Designing a nanobody against a YCII-related domain protein

The target was a YCII-related domain-containing protein from a Phycisphaerales bacterium, and the binder was a nanobody. All structures and binding outcomes described here were predicted computationally, not measured.

Target sequence: MKFVILLEKTASPDAFQAVVPDHVAYMDDLHRRGALIAGGPFQDGRGGMVIIEAGDAAAARAIAQADPFIARGVETYSLRTWMVLTPVGPELLTRDGT

Starting nanobody sequence: QVKLQQSGGGLVQPGGSLRLSCAASESVPDILSKGWYRQAPGNQRELVATILSDGSTDYADSVKGRFTISRDNAKNTVYLQMNNLEPGDTAVYYCNLMVRLSRFGPYDYWGQGTQVTVSS

Predicted complex (target, then binder):
């Protein structure tokens, strides 16, 4: 099942930036586990979105709550189950598949 | 270590113009975007303008037609031309450089901020 994690910044830029390396390491871990579908910041600079694969809503919530951004309180989140209706376009994936 | 040097702020009358500059201390690889944000007292920092690596631009609705973002990649510099300034444009303006830290996340460099005051 796919879930959308919507992130909203709640901390000063300095406090947020201090957590970034740990968040990046967590995203790498999700990717290695096959749980990371896509992620990135919004252009308005106020948050981001992470799309994950999980077995159920409880597993998805555990993934979200373990994110260093959320666990250390530099972002709040919402979690929604996402039913993928359309085909995934090639532009969502890396251009050369890497 | 990258530092962003901001310049060009100050006090102007309504209808006036200012040009903000932001120079990076060194060339930075893997730039995703360059931008300008602003924060008035009691408000959240908000996007003003961005320019993506492909040169496409986006603006906040409140500044469209009055503000123009541009860049000089040879000088590692981004500019904000602000025309027809209004009292509502009064804020601290921050430049931003967003880079790809890794394939798993971006990293932001922020300037220290410069005050822009529009006073009648």
């Amino acid at each position: 099942m796919k879930f959308v994690i919507l992130l909203e910044k709640t901390a000063s830029p300095d406090a947020f930036q201090a957590v970034v390396p740990d968040h990046v390491a967590y995203m790498d871990d999700l990717h290695r586990r096959g749980a990371l579908i896509a992620g990135g910041p919004f252009q308005d600079g106020r948050g981001g979105m992470v799309i994950i694969e999980a077995g159920d809503a409880a597993a998805a919530r555990a993934i979200a709550q373990a994110d260093p951004f959320i666990a250390r309180g530099v972002e709040t989140y919402s979690l929604r189950t996402w039913m993928v209706l359309t085909p995934v376009g090639p532009e969502l994936l890396t251009r050369d598949g890497t | 270590q990258v530092k962003l040097q901001q310049s060009g702020g100050g006090l102007v009358q309504p209808g006036g113009s200012l040009r903000l500059s932001c120079a990076a201390s060194e060339s930075v690889p893997d730039i995703l975007s360059k931008g300008w944000y602003r924060q008035a007292p009691g408000n959240q920092r908000e996007l003003v303008a961005t320019i993506l690596s492909d040169g496409s631009t986006d603006y906040a609705d409140s500044v469209k037609g009055r503000f123009t973002i541009s860049r000089d990649n040879a000088k590692n510099t981004v500019y904000l031309q602000m025309n027809n300034l209004e009292p509502g444009d009064t804020a601290v303006y921050y430049c931003n450089l967003m880079v790809r830290l890794s394939r798993f996340g971006p990293y932001d460099y922020w300037g220290q901020g410069t005050q822009v005051t529009v006073s009648s």

The site included a helical surface bearing the target's Gln17, Val20, Pro21, Val24, Met27, Asp28 and His31, along with Leu36, the strand residue Pro41 and a loop containing Gln43 and Asp44. The nanobody's CDR3 lay against the helical surface and Pro41, while its CDR2 and framework met the loop. Residues are numbered sequentially along each chain, not by an antibody scheme, and every substitution was in the nanobody.

1. The first trial combined T50I and D58S in CDR2, and predicted affinity was lower than for the starting design. Thr50 had hydrogen-bonded to the target's Gln43, which Asp58 only grazed. The variant could not be placed reliably on the target. Both substitutions altered the surroundings of Gln43, but their effects could not be separated.

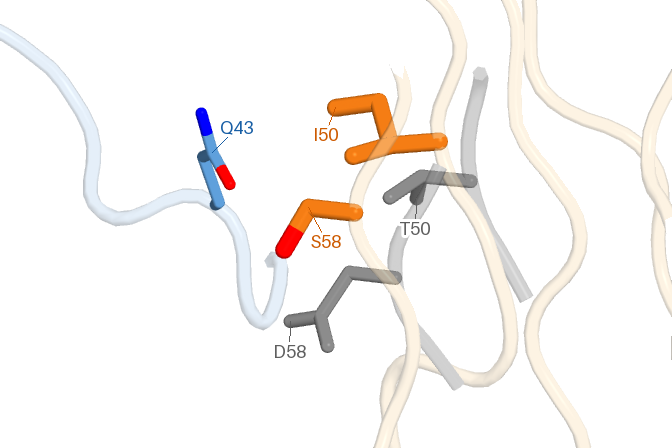
T50I and D58S beside the target's Gln43, with old side chains in gray, new ones in orange and target residues in blue. Only one of the repeated predictions is pictured each time, with dashes for its possible hydrogen bonds; only those that persist from model to model count as bonds in the text.

2. L101K, in CDR3, left predicted affinity about the same. Leu101 had rested against the target's Val24, whereas lysine found no lasting partner. The nanobody's Phe104 picked up Val24, perhaps compensating, and its Tyr37 lost contact with the target's Gly45. The starting design was retained.

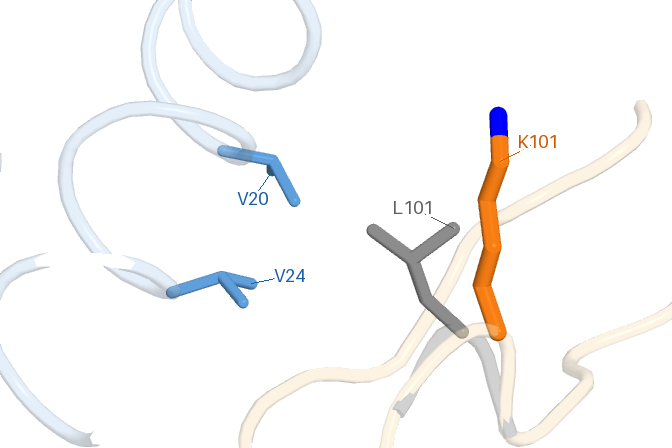
L101K with the target's Val20 and Val24.

3. With S102A and F104V in CDR3, predicted affinity decreased. Ser102 had only brushed the target's Val24, but Phe104 had lain against its Met27, Asp28, His31 and Leu36. The variant's binding position was uncertain. Valine was probably too small to cover that patch, although S102A may have contributed.

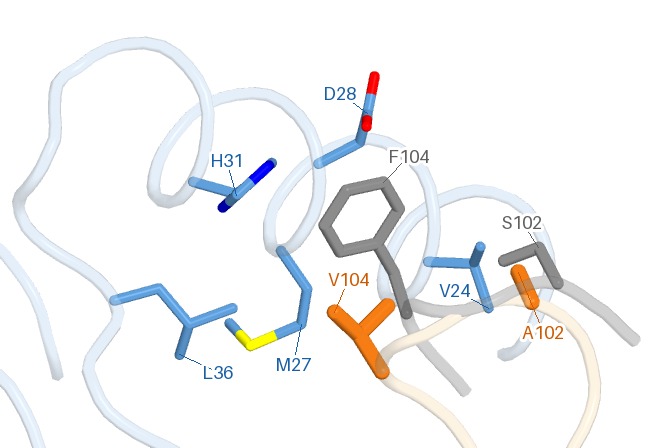
F104V and S102A with the target's Val24, Met27, Asp28, His31 and Leu36.

4. The CDR3 pair G105L and Y109F also lowered predicted affinity. Gly105 and Tyr109 had made only marginal contact with the target's Val24 and Gln17, respectively, and the variant had no dependable placement. Glycine permits tight turns and takes little room, so leucine may have distorted or crowded the loop, but it was not tested alone.

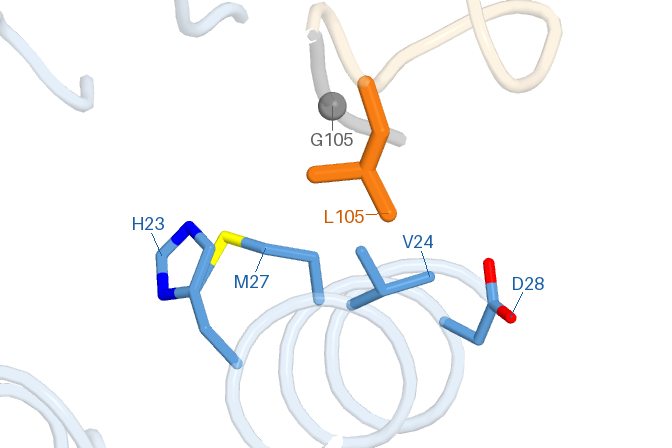
G105L with the target's His23, Val24, Met27 and Asp28.

5. Y107W, in CDR3, increased predicted affinity. Tyr107 had lain against the target's Gln17 and Val20. Tryptophan kept those contacts and reached Pro21, while the nanobody's Phe104 gained contact with the target's Val24. The larger ring system probably covered this partly nonpolar helical surface more fully. This variant became the best design so far.

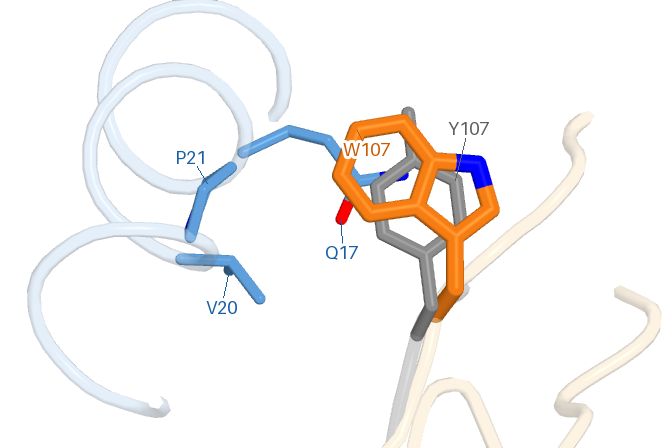
Y107W with the target's Gln17, Val20 and Pro21.

6. When P29T in CDR1 was paired with M98K in CDR3, predicted affinity was much lower. Pro29 had made no persistent contact with the target, and Met98 had sat against the target's Pro41. No reliable complex emerged, so the contacts could not show which substitution was responsible.

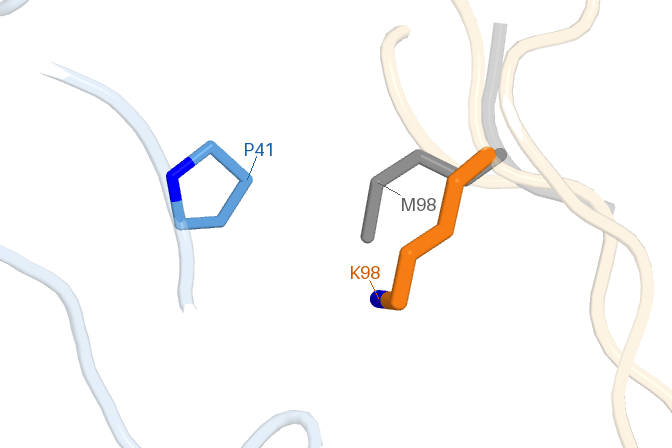
M98K with the target's Pro41, the variant superimposed on the earlier design's pose.

7. Pairing M98K with P106A, also in CDR3, gave higher predicted affinity. Lys98 rested against the target's Pro41 as methionine had, presumably through the nonpolar part of its side chain. Pro106 had also touched Pro41, whereas alanine only skimmed the target's Val20. The framework's Tyr37 recovered its original hydrogen bond to the backbone of the target's Gln43. Both substitutions were carried forward, though neither could be credited alone. Lysine was evidently acceptable here, which cast suspicion on P29T, or that particular pairing, in trial 6.

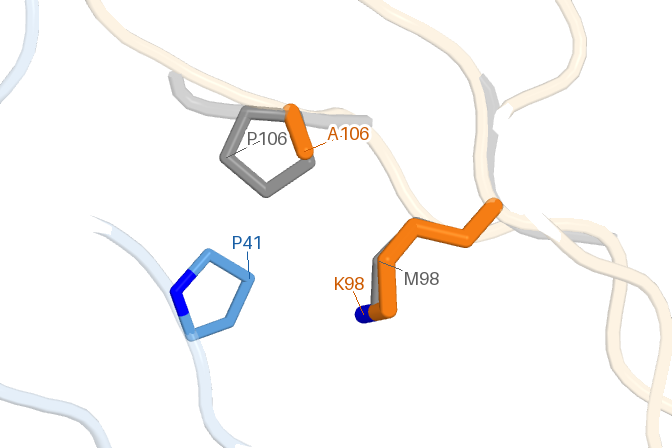
P106A and M98K with the target's Pro41.

8. Predicted affinity fell sharply with L52S in CDR2 and S102W in CDR3. Leu52 had been at the edge of the target's Gln43, and Ser102 at the edge of its Val24. The variant's position was unresolved. Lost nonpolar surface at 52 or excess bulk at 102 could have been the cause.

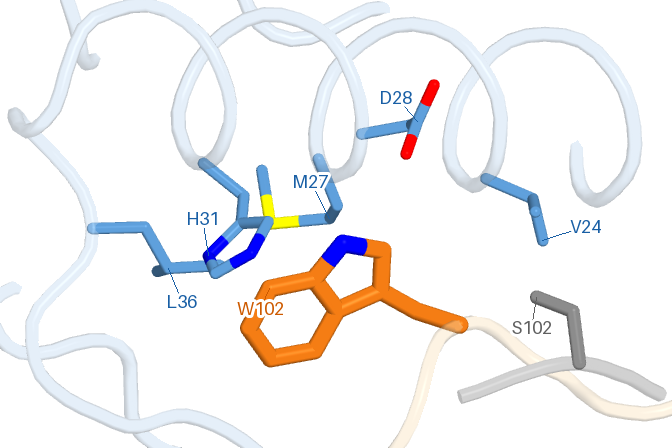
S102W with the target's Val24, Met27, Asp28, His31 and Leu36.

9. T57I, in CDR2, made no appreciable difference to predicted affinity. Neither threonine nor isoleucine held a contact with the target, although the nanobody's Thr50 lost its hydrogen bond to the target's Gln43. That bond therefore seemed dispensable. The design from trial 7 remained the best design so far.

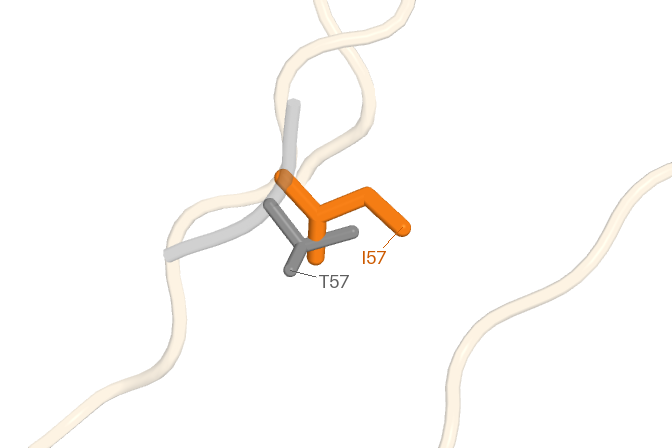
T57I, with no target residue near enough to be drawn.

10. Predicted affinity was likewise essentially unchanged by K34M in CDR1. Neither lysine nor methionine engaged the target consistently, which probably explained why removing the charge mattered so little. The substitution was not kept.

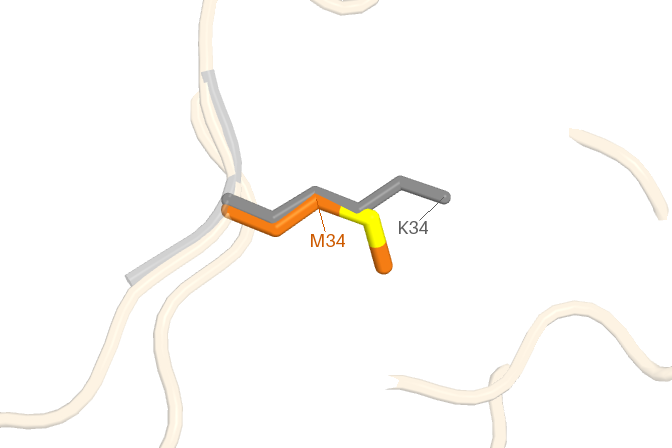
K34M, with no target residue within drawing range.

11. D108E, in CDR3, decreased predicted affinity. Glutamate preserved the backbone hydrogen bond from this position to the target's Gln17 and added a salt bridge with its Lys9. Across the interface, however, the nanobody's Thr50 lost its bond to the target's Gln43. Losing that bond had been harmless in trial 9, so the contacts did not fully explain the decrease.

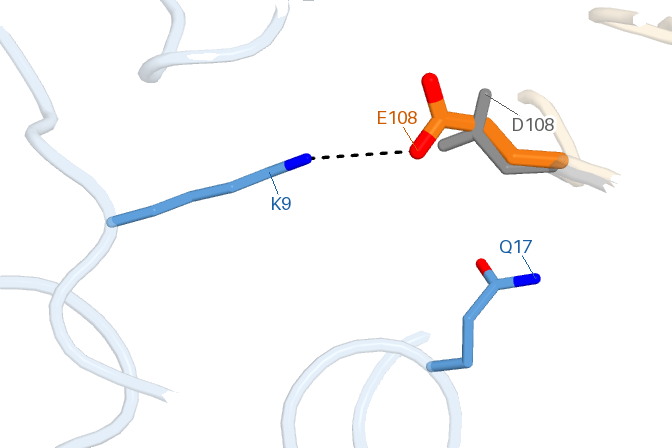
D108E with the target's Lys9 and Gln17.

12. K34M together with T50L left predicted affinity roughly level. Position 34 again stayed clear of the target. In CDR2, Leu50 replaced threonine's hydrogen bond to the target's Gln43 with side-chain packing, apparently an even exchange. A nonpolar residue was thus tolerated at 50, suggesting that trial 1 reflected isoleucine's shape or the loss of Asp58. The pair was not adopted.

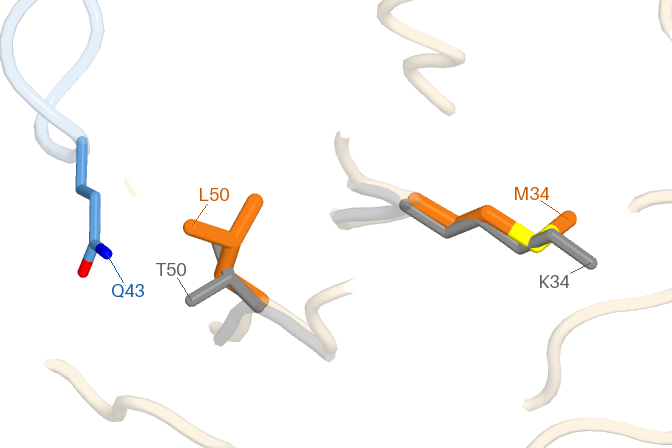
T50L and K34M with the target's Gln43.

13. Combining T50L with T57I raised predicted affinity. Leu50 again lay against the target's Gln43 in place of a hydrogen bond, and Ile57 had no stable target contact. This time the nanobody's Asp58 formed a hydrogen bond to Gln43. Each substitution had appeared in a neutral trial, so together they may have settled CDR2 into an arrangement that offered Gln43 both packing and a polar partner. This became the best design so far.

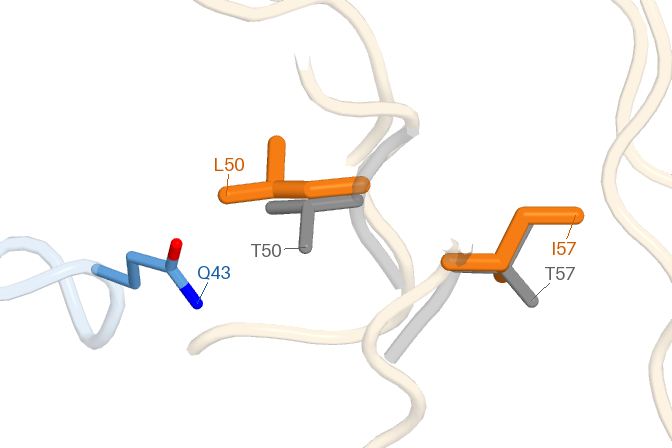
T50L and T57I with the target's Gln43.

14. In this new background, D108E made predicted affinity much lower. Glutamate once more formed the salt bridge with the target's Lys9 and kept the backbone bond to Gln17, but the nanobody's Asp58 lost its bond to the target's Gln43. In both backgrounds, then, reaching Lys9 coincided with losing a CDR2 hydrogen bond. The longer side chain may have shifted the whole nanobody unfavorably.

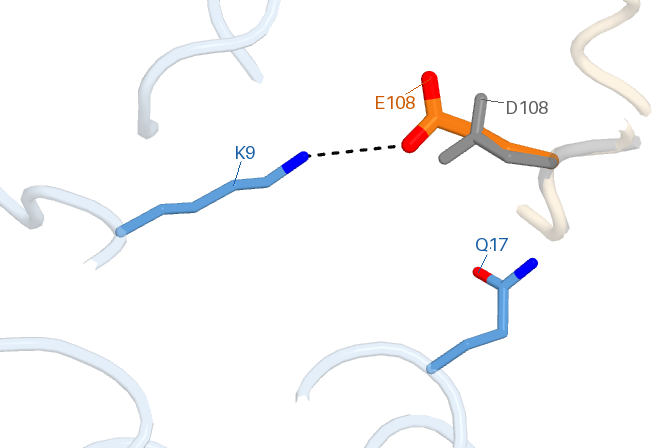
D108E with the target's Lys9 and Gln17.

15. A large decrease in predicted affinity followed R100L and F104L in CDR3. Arg100 had made glancing contact with the target's Arg95 and Asp96, while Phe104 had covered the patch formed by the target's Met27, Asp28, His31 and Leu36. The variant could not be positioned with confidence. As in trial 3, losing the aromatic ring was a plausible cause, but the second substitution confounded the comparison.

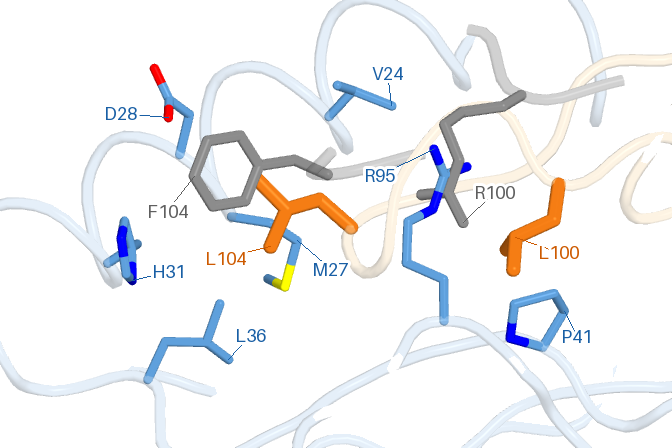
F104L and R100L with the target's Val24, Met27, Asp28, His31, Leu36, Pro41 and Arg95.

16. For F104Y alone, predicted affinity was lower. Tyrosine retained phenylalanine's contacts with the target's Met27, Asp28, His31 and Leu36 and added a hydrogen bond to Asp28. The contacts alone did not account for the loss. Possibly the new bond failed to repay the cost of stripping water from the hydroxyl and carboxylate groups.

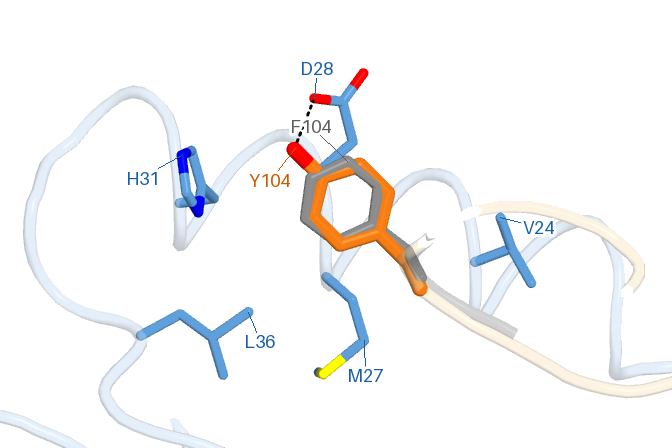
F104Y with the target's Val24, Met27, Asp28, His31 and Leu36.

17. D58E in CDR2 and R103S in CDR3 together decreased predicted affinity substantially. Asp58 had hydrogen-bonded to the target's Gln43, and Arg103 had lightly touched its His31 and Asp96. No trustworthy binding arrangement was found. Glutamate may have been too long to preserve the bond, or losing arginine's charge near Asp96 may have mattered.

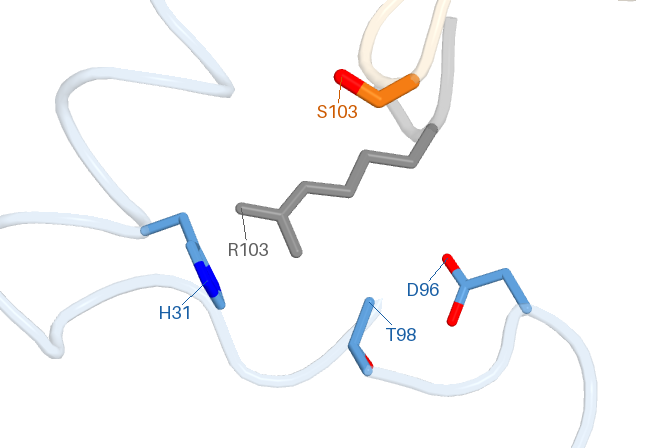
R103S with the target's His31, Asp96 and Thr98, the variant superimposed on the earlier design's pose.

The best design overall came from trial 13 and carried T50L, T57I, M98K, P106A and Y107W. Its predicted affinity was much higher than that of the starting design, and its interface was modelled with confidence.

Final nanobody sequence: QVKLQQSGGGLVQPGGSLRLSCAASESVPDILSKGWYRQAPGNQRELVALILSDGSIDYADSVKGRFTISRDNAKNTVYLQMNNLEPGDTAVYYCNLKVRLSRFGAWDYWGQGTQVTVSS

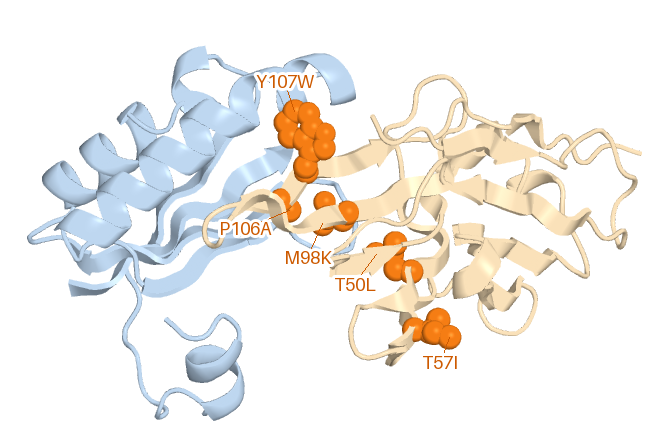
The final complex, with the target in pale blue, the nanobody in pale orange and side chains that differ from the start as orange spheres.

On the target's helical surface, the predictions favored aromatic residues from CDR3: tryptophan at 107 over Gln17, Val20 and Pro21, and phenylalanine at 104 over Met27, Asp28, His31 and Leu36. Nearby, the nanobody's Asp108 supplied a backbone hydrogen bond to the target's Gln17, and Lys98, introduced with Ala106, rested against the target's Pro41.

At the target's loop, they favored a mixture of packing and hydrogen bonding. The nanobody's Leu50 and Leu52 flanked Gln43, its Asp58 bonded to the same residue, and its Tyr37 bonded to the Gln43 backbone. The framework's Leu47 lay against the target's Asp44. Ile57 appeared to help only indirectly, in combination with Leu50.

The predictions disfavored glutamate at nanobody position 108 and tyrosine at 104, even though each added a polar interaction. They also argued against smaller aliphatic residues at 104 and against replacing Asp58 or Gly105, although those changes were tested only alongside other substitutions.